The starting design is an antibody Fv that lies across the strands and loops of a sporulation protein from Butyricicoccus. None of these binders has been made or tested, so every structure and binding effect is a prediction.

Target: MGDPTVELDGNRSVVITGRCAITLYSETEMRVRCGGLTVRVSGDGLELRTLDEAELSIVGLIAEVGFLTGEG

Starting design: VH: EVQLQESGPSLVKPSQTLSLTCSVTGDSSDDTFWNWIRKFPGNKLEYMGYINLGGITIYNPSLKSRISITRDTSKNQYYLQLNSVTTEDTATYYCARFDVDTGMDYWGQGTTLTVSS VL: DVLMTQTPLSLPVSLGDQASISCRSSQSLLSERGNNKLEWYLQKPGQSPKLLIYKASNRASGVPDRFSGSGSGTDFTLKISRVEAEDLGVYYCFQKRFLPRTFGAGTKLELK

Structure prediction before any mutation:
């Protein structure tokens, strides 16, 4: 599986799967880099539910989920 | 072969800060996750937290106000700081490498820290 | 926190016996993608813990095939088909699905 998958449960939970690394971690914004694609989650009261970077779960009040494409 | 070695004091007084070093040898160590675990008297294990290669730390919430994990990648060293210790922090402390696909596949030998007046 | 309950806490055996250790979690460890986020570790006397099993049933590199893991969701079992002297020590289950990651209390495998 090359690209990550992103699954939302309403605006309260998102699950990101793939070989990923957390690159920003706060209660208002999280960024998870999965190869050349970074998933940006913004909101309020965000918590990382799991420590398994193959399947990350972020919970809280989610305002936006976006994708950042990296460049060198 | 990858080797991890913990070092630091063996005795700390209550209310002080404990500081431990994990030194990694035998590999360039491109893994993104370095963990601290402790074993209490009576053999109970507690996962304390990790730091990844980008410097992001994730801590056990029970320790969040007291724990700090840092690194010096040029020395291939990872540091644990635990503030305001009590006798309940007496334990053997381990650092471990985490492999995303499997788990904690390399562990240091452990270092025993006693908190006592 | 996810509670990890191991039974038994002490397991006396004779060499050559089959051994079975149970781990029950207070929440399902089966991820949305179908992976059980459950690992088994062995700490032999005088040594550091060593990874035996990941994803509930996969043996880590170098682990003999007399070790097998099974189970899914909340109930997991580690079996040793024929206990050898080097298998003695404390076995821990460990979950990494939920923060904080938590260990079971351990099962001491010891000679009768």
């Amino acid at each position: 599986m090359g690209d990550p998958t992103v699954e939302l449960d309403g605006n309260r939970s998102v699950v990101i799967t793939g070989r990923c690394a957390i690159t920003l971690y706060s209660e208002t914004e999280m960024r998870v880099r999965c190869g050349g694609l970074t998933v940006r989650v913004s909101g309020d009261g965000l918590e990382l539910r799991t420590l398994d970077e193959a399947e990350l779960s972020i919970v809280g009040l989610i305002a936006e989920v976006g994708f950042l494409t990296g460049e060198g | 072969e990858v080797q991890l070695q913990e070092s630091g004091p063996s005795l700390v007084k209550p209310s002080q800060t404990l500081s431990l070093t994990c030194s990694v040898t035998g590999d360039s160590s491109d893994d993104t996750f370095w963990n601290w675990i402790r074993k209490f008297p009576g053999n109970k294990l507690e996962y304390m937290g990790y730091i990844n290669l980008g410097g992001i730390t994730i801590y056990n919430p029970s320790l969040k106000s007291r724990i700090s994990i840092t690194r010096d990648t040029s020395k291939n060293q990872y540091y644990l700081q635990l503030n305001s210790v009590t006798t309940e922090d007496t334990a053997t402390y381990y650092c471990a490498r985490f492999d995303v696909d499997t788990g904690m596949d390399y562990w240091g030998q452990g270092t025993t820290l006693t908190v006592s007046s | 926190d996810v509670l990890m309950t191991q039974t038994p806490l002490s397991l006396p055996v004779s060499l050559g016996d089959q051994a079975s250790i149970s781990c029950r979690s207070s929440q399902s460890l089966l991820s949305e993608r179908g992976n059980n986020k459950l690992e088994w570790y062995l700490q032999k006397p005088g040594q550091s813990p060593k990874l035996l099993i990941y994803k509930a049933s996969n043996r880590a590199s170098g682990v003999p095939d007399r070790f097998s893991g099974s189970g899914s969701g909340t109930d997991f079992t580690l079996k040793i088909s024929r206990v050898e002297a080097e298998d003695l020590g404390v076995y821990y289950c460990f979950q990494k699905r939920f923060l904080p990651r938590t260990f079971g209390a351990g099962t001491k495998l010891e000679l009768k």

Numbering runs sequentially along each chain; binder residues are marked VH or VL, and unmarked residues are the target's. VH covers Ile22, Thr23 and Tyr25 and forms a salt bridge with Arg19. Both chains touch Leu51. VL follows the strand from Arg49 to Asp52 and places basic side chains against Glu7, Asp52 and Glu55.

## Candidate 1

What does VH F33W do? Predicted binding is weaker. VH Phe33, in CDR-H1, packs against Glu53, but with tryptophan the complex cannot be modelled reliably. The larger ring may not fit a space that suits phenylalanine.

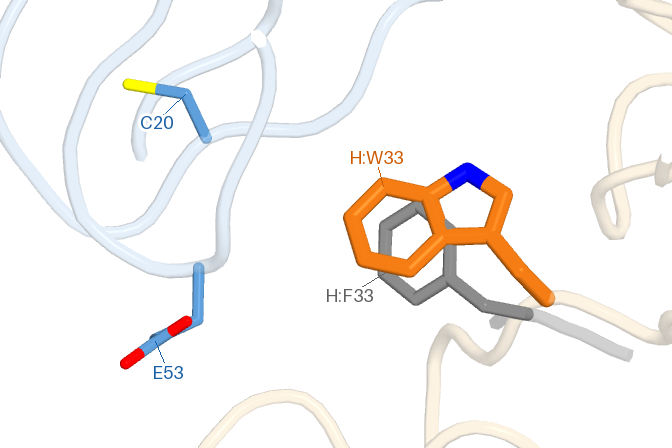
VH F33W near target Cys20 and Glu53, with the old side chain gray, the new one orange and target residues blue. Each close-up shows one of several predicted models, with close polar atoms joined by dashes; the text follows the consensus of the predictions, so the two can differ.

## Candidate 2

How does VH F33L + VH Y50K + VL S31Y + VL R33K fare? It is predicted to bind more weakly. The edits replace both VH rings against Glu53, the serine that hydrogen-bonds to Glu55, and the arginine that reaches Glu7. No dependable pose emerges, and no single edit can be blamed.

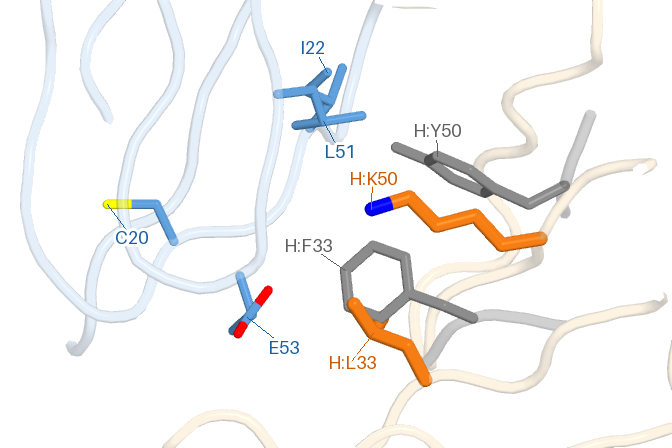
VH Y50K and VH F33L with target Cys20, Ile22, Leu51 and Glu53.

## Candidate 3

What about VH F33W + VL S31D + VL R101Y? Predicted binding weakens, and the placement is uncertain. The tryptophan is already unfavorable alone. In addition, VL Asp31 could bring negative charge near Glu55, and VL Arg101 had donated a hydrogen bond to the Leu51 backbone.

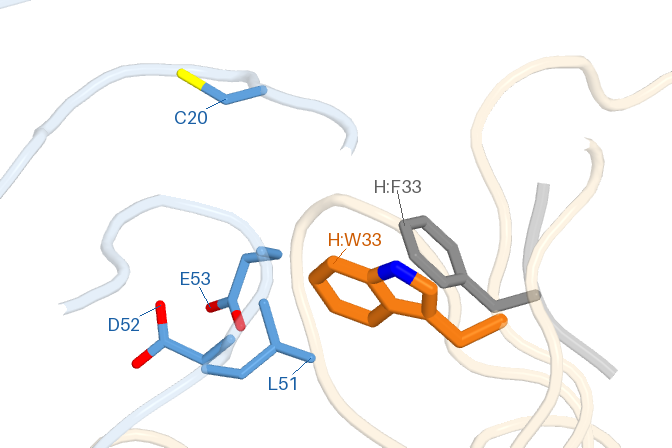
VH F33W with target Cys20, Leu51, Asp52 and Glu53.

## Candidate 4

Where does VH I56L + VL S31V + VL L99T lead? To weaker predicted binding, without a trustworthy pose. VH Ile56 rests on Ile22 and Thr23, and VL Leu99 on Leu51, so both hydrophobic contacts may suffer. Valine also lacks the hydroxyl that VL Ser31 offers Glu55.

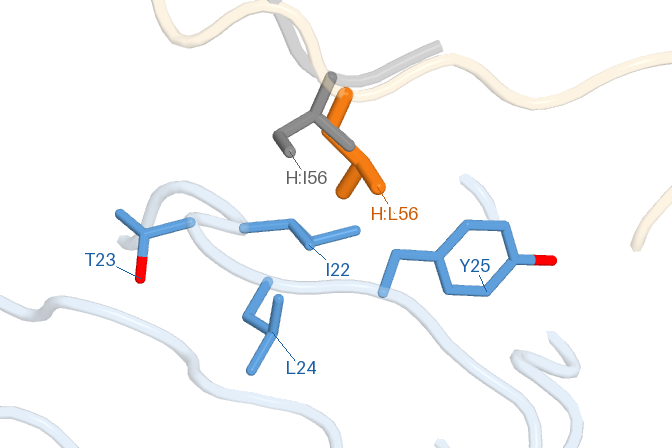
VH I56L, overlaid on the earlier pose, with target Ile22, Thr23, Leu24 and Tyr25.

## Candidate 5

What follows from VH T57I + VL E32Y + VL N35I + VL R97K? The model expects weaker binding. VH Thr57 and VL Asn35 only graze the target, while VL Glu32 packs against Val15 and VL Arg97 against Thr50. With no reliable new pose, the contacts leave the loss unexplained.

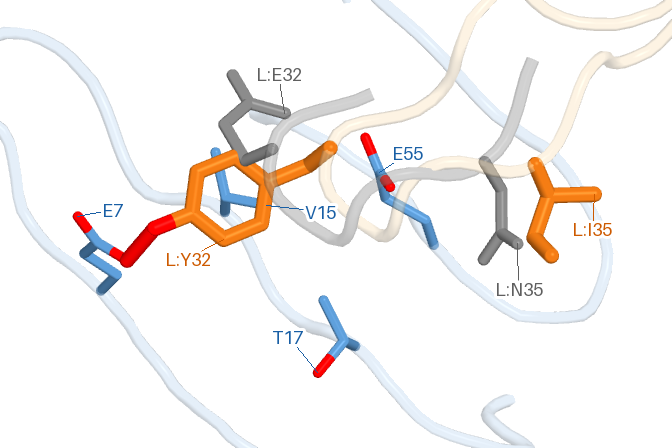
VL E32Y and VL N35I with target Glu7, Val15, Thr17 and Glu55.

## Candidate 6

How does VL R33H + VL K96Y + VL R97Q compare? Binding is predicted to be weaker, and the docking is uncertain. The edits remove positive charges from residues touching Glu7, Asp52 and Thr50 respectively. Which replacement matters, and whether through charge or shape, remains open.

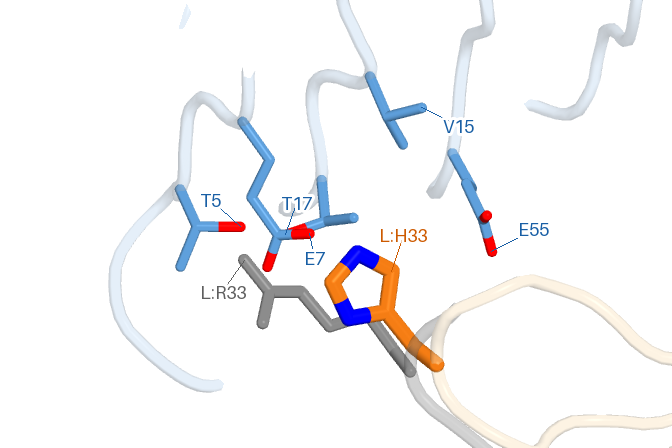
VL R33H with target Thr5, Glu7, Val15, Thr17 and Glu55.

## Candidate 7

And VH I56H + VL R33Y + VL K96R? Predicted binding is weaker, with no settled pose. A polar ring replaces the isoleucine on Ile22, tyrosine cannot form the salt bridge to Glu7, and a bulkier base replaces the lysine against Asp52. Any of these could contribute.

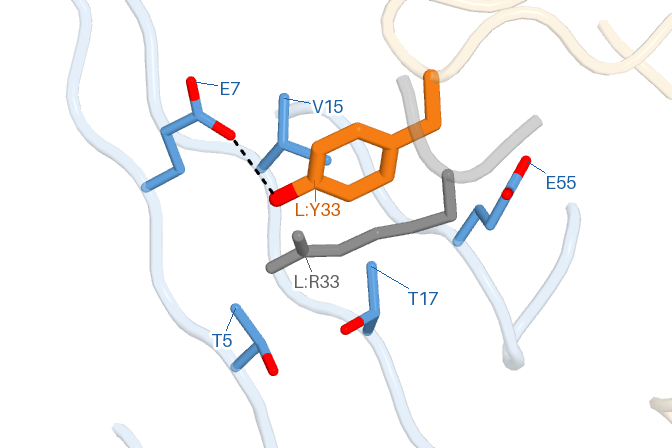
VL R33Y with target Thr5, Glu7, Val15, Thr17 and Glu55.

## Candidate 8

What does VH W34D + VH F98Y + VH D105P + VL F98Y do? Predicted binding is much stronger, and this becomes the running best.

The edited residues' own contacts explain little. VH positions 34 and 105 have no lasting target contact before or after, VH Tyr98 still only brushes Glu53, and VL Tyr98 packs against Arg49 as phenylalanine did.

The changes appear elsewhere. VH Phe33 gains Leu51 and Asp52, and VL Glu32 forms a salt bridge with Arg49. Meanwhile, VH Tyr50 loses its hydrogen bond to Glu53, VH Ile58 leaves Leu51, and VH Val100 leaves Ala54. The edits may reseat the loops indirectly, though none can be credited alone.

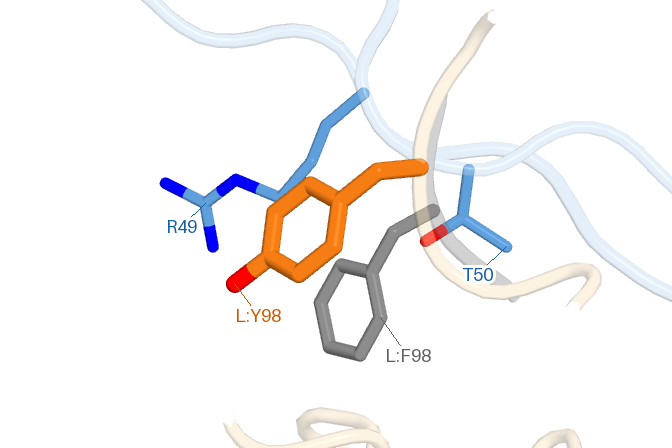
VL F98Y with target Arg49 and Thr50.

## Candidate 9

How does VL R97K + VL Y98F + VL R101W fare? It is predicted to bind far more weakly than the running best, and no convincing pose remains. In CDR-L3, VL Arg97 hydrogen-bonds to Thr50 and VL Arg101 to the Leu51 backbone. Disturbing these may loosen the hold on the strand, although removing the hydroxyl of VL Tyr98 could also matter.

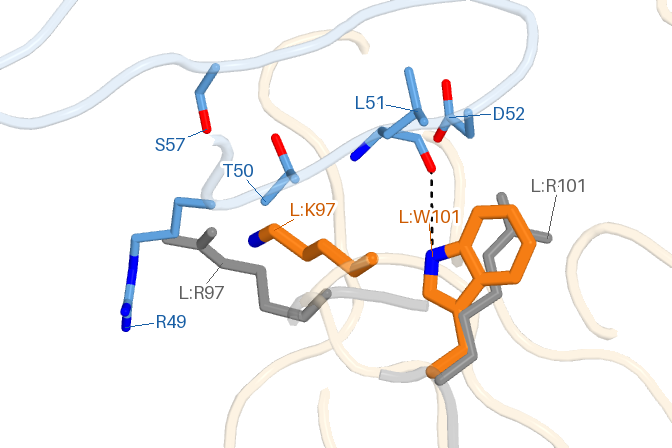
VL R97K and VL R101W with target Arg49, Thr50, Leu51 and Asp52.

## Candidate 10

What comes of VL K37R + VL Y98Q + VL L99F? Modelled binding is weaker. VL Lys37 forms salt bridges with Asp52 and Glu55, whereas arginine keeps only Asp52. VL Gln98 still lies against Arg49. VL Phe99 trades packing on Leu48 for Leu51 and adds a backbone hydrogen bond with Arg49.

New salt bridges also appear, from VL Lys96 to Asp52 and VL Arg101 to Glu53. These gains apparently do not offset the losses, which may include the aromatic face against Arg49.

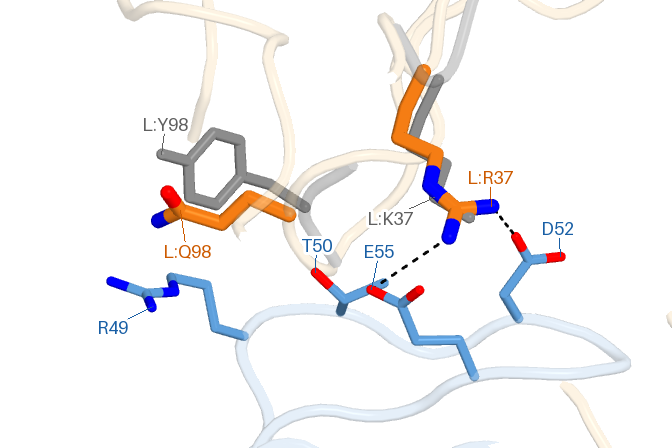
VL K37R and VL Y98Q with target Arg49, Thr50, Asp52 and Glu55.

## Candidate 11

What about VH F33Y + VH N52H + VL Y98W? Predicted binding is much weaker, and the complex loses a reliable pose. Each edit enlarges a contact residue: VH Phe33 lies on Leu51, Asp52 and Glu53, VH Asn52 hydrogen-bonds to the Ile22 backbone, and VL Tyr98 meets Arg49. Crowding is plausible but cannot be located.

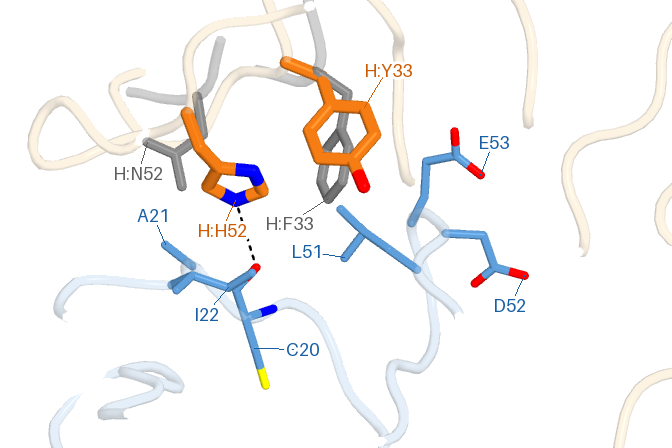
VH F33Y and VH N52H with target Ile22, Leu51, Asp52 and Glu53.

## Candidate 12

How does VL R33E + VL K96F + VL R97H compare? Binding is predicted to be stronger, making this the running best.

VL Arg97 had hydrogen-bonded to Thr50 but sat near the like charge of Arg49. Histidine avoids that repulsion, packs against Thr50 and Glu55, hydrogen-bonds to Asp52 and pairs its backbone with that of Leu51. VL Phe96 keeps the packing on Asp52 but gives up lysine's salt bridge to Glu53.

VL Glu33 abandons Glu7, Val15 and Thr17 for packing on Ala54 and a backbone hydrogen bond to Glu55, despite their matching charges. Its neighbor VL Glu32 also gains a backbone hydrogen bond to Glu55, while losing its Arg49 salt bridge and approaching Glu7. Closer fit along the strands seems to outweigh the lost charge pairs, but the credit belongs to the set.

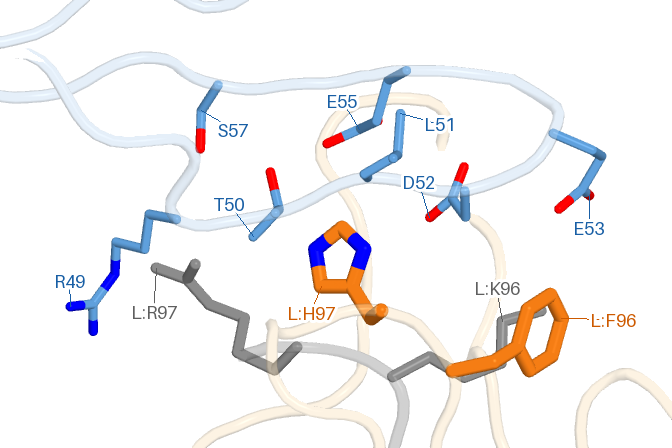
VL R97H and VL K96F with target Arg49, Thr50, Leu51, Asp52, Glu53 and Glu55.

## Candidate 13

What does VL S31E do alone? It makes predicted binding far weaker and leaves the pose uncertain. VL Ser31 now only skims Glu55, yet evidently matters. Since tyrosine, aspartate and valine here also appear in weaker candidates, space may be tight, with repulsion from Glu55 an added cost for acids.

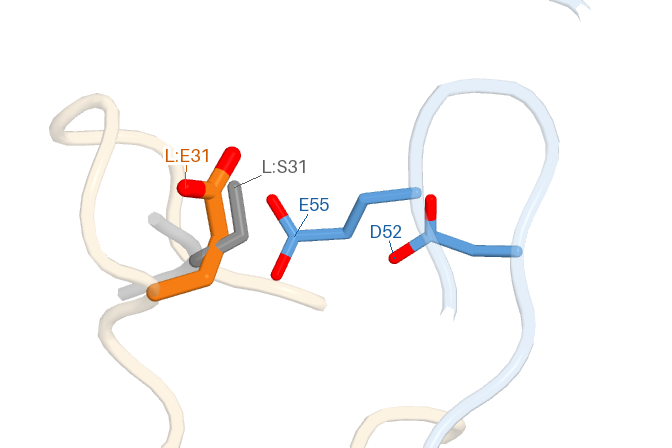
VL S31E, overlaid on the earlier pose, with target Asp52 and Glu55.

## Candidate 14

And VL S31E + VL E33W + VL H97Y? Expected binding is much weaker, with no credible pose. The glutamate could account for that by itself, so little is learned about putting larger rings where VL Glu33 meets Ala54 and VL His97 bonds to Asp52.

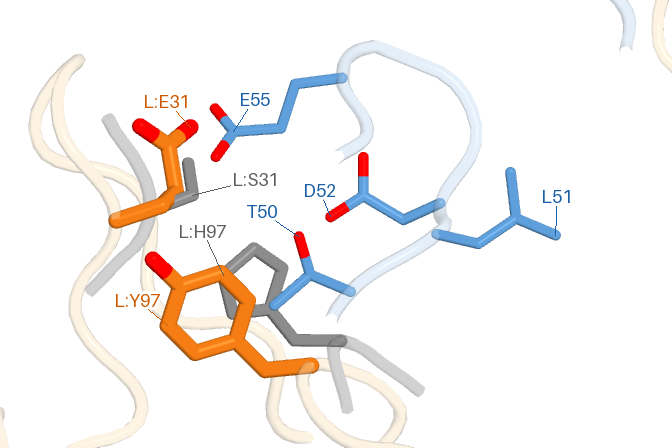
VL H97Y and VL S31E, overlaid on the earlier pose, with target Thr50, Leu51, Asp52 and Glu55.

## Candidate 15

What is the effect of VL L99R? Predicted binding becomes far weaker, and the Fv cannot be placed with confidence. VL Leu99 nestles against Leu48 and Leu51 while its backbone pairs with Arg49. Arginine would bring charge into this hydrophobic patch. Threonine and phenylalanine also feature in weaker candidates, suggesting that leucine's shape matters too.

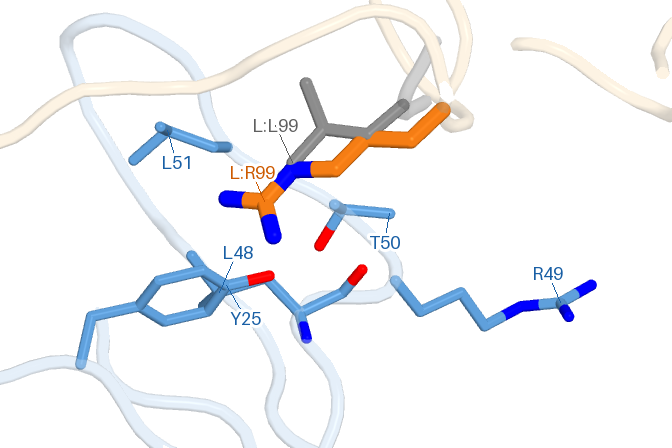
VL L99R, overlaid on the earlier pose, with target Tyr25, Leu48, Arg49 and Leu51.

## Candidate 16

How does VH T57I + VL K37N + VL H97N fare? The prediction is much weaker binding, without a dependable pose. VH Thr57 is marginal to the interface, but VL Lys37 now forms salt bridges with Asp52 and Glu53, which a short, neutral asparagine cannot. Losing the VL His97 ring against Thr50 and Glu55 may add to the cost.

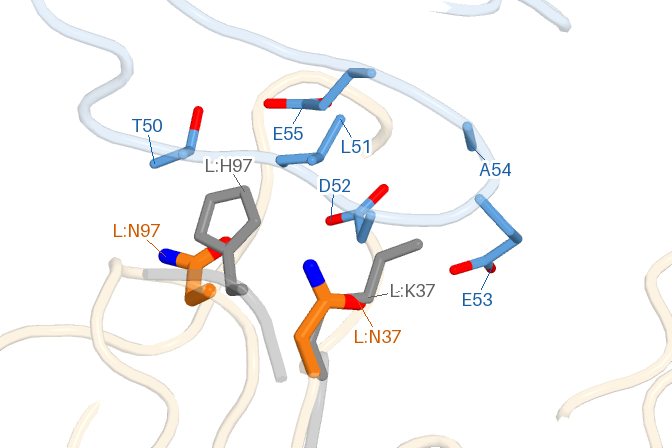
VL H97N and VL K37N, overlaid on the earlier pose, with target Thr50, Asp52, Glu53 and Glu55.

## Candidate 17

What does VH D31L do? Predicted binding is stronger, and the edit joins the running best. VH Asp31 had formed a salt bridge with Arg19. Leucine keeps the packing on Arg19 and extends it to Cys20 and Ala21, while neighboring VH Asp30 takes over the bridge. VH Val100 loses touch with Arg19, but the likely net gain is more nonpolar contact with the charge still paired.

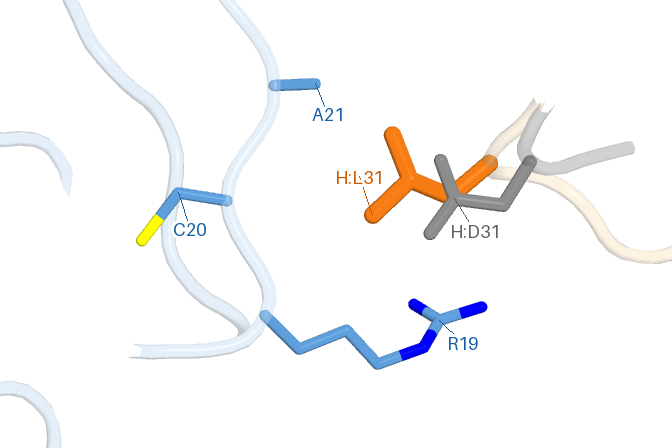
VH D31L with target Arg19, Cys20 and Ala21.

## Candidate 18

What follows from VH D30S + VL E33R + VL L99I? Binding is predicted to be far weaker. VH Ser30 offers Arg19 only a hydrogen bond in place of a salt bridge. VL Ile99 keeps Leu48 but loses Leu51 and the backbone pairing with Arg49. VL Arg33 regains Glu7 and Thr17 but gives up Ala54 and the backbone bond to Glu55.

VH Phe33 also leaves Asp52, and VH Tyr98 leaves Glu53. Better charge matching around Glu7 apparently cannot repay these combined losses.

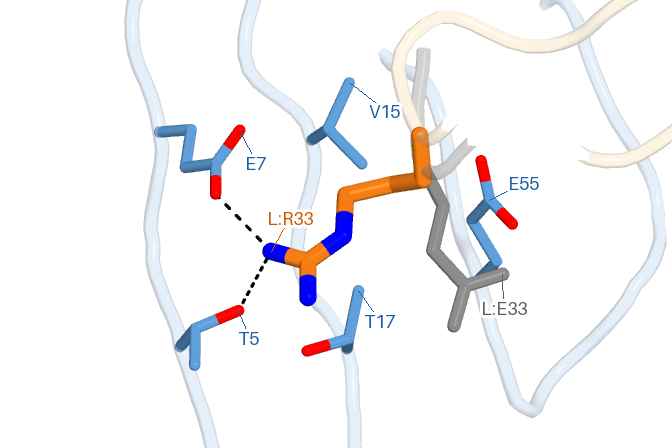
VL E33R with target Thr5, Glu7, Val15, Thr17 and Glu55, the earlier binder overlaid on the new pose.

## What the target wants

Candidate 17 is the best overall, with a confidently modelled interface and much stronger predicted binding than the start. It carries VH D31L + W34D + F98Y + D105P and VL R33E + K96F + R97H + F98Y.

Final design: VH: EVQLQESGPSLVKPSQTLSLTCSVTGDSSDLTFDNWIRKFPGNKLEYMGYINLGGITIYNPSLKSRISITRDTSKNQYYLQLNSVTTEDTATYYCARYDVDTGMPYWGQGTTLTVSS VL: DVLMTQTPLSLPVSLGDQASISCRSSQSLLSEEGNNKLEWYLQKPGQSPKLLIYKASNRASGVPDRFSGSGSGTDFTLKISRVEAEDLGVYYCFQFHYLPRTFGAGTKLELK

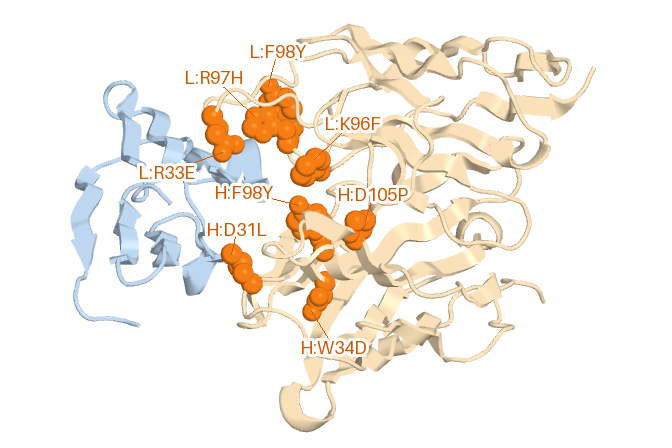
The final complex, with the target pale blue, the binder pale orange and side chains changed from the start as orange spheres.

The predictions favor a close fit along the target from Leu48 to Glu55. Single edits support leucine at VL 99 against Leu48 and Leu51, phenylalanine at VH 33 against Leu51 and Asp52, and a small serine at VL 31. They also favor leucine at VH 31 over Arg19, Cys20 and Ala21, with VH Asp30 and VH Asp101 pairing with the arginine.

Evidence from combined edits is less specific. It favors lysine at VL 37 for Asp52 and Glu53, histidine at VL 97 for Thr50 and Asp52, and aromatic rings at VL 96 and VL 98. The best model also keeps hydrogen bonds to the target backbone from VH Asn52, VL Leu99 and VL Arg101.

The predictions argue against tryptophan at VH 33, glutamate at VL 31 and arginine at VL 99. They also caution against chasing salt bridges, such as the one to Glu7, at the expense of packing and backbone pairing.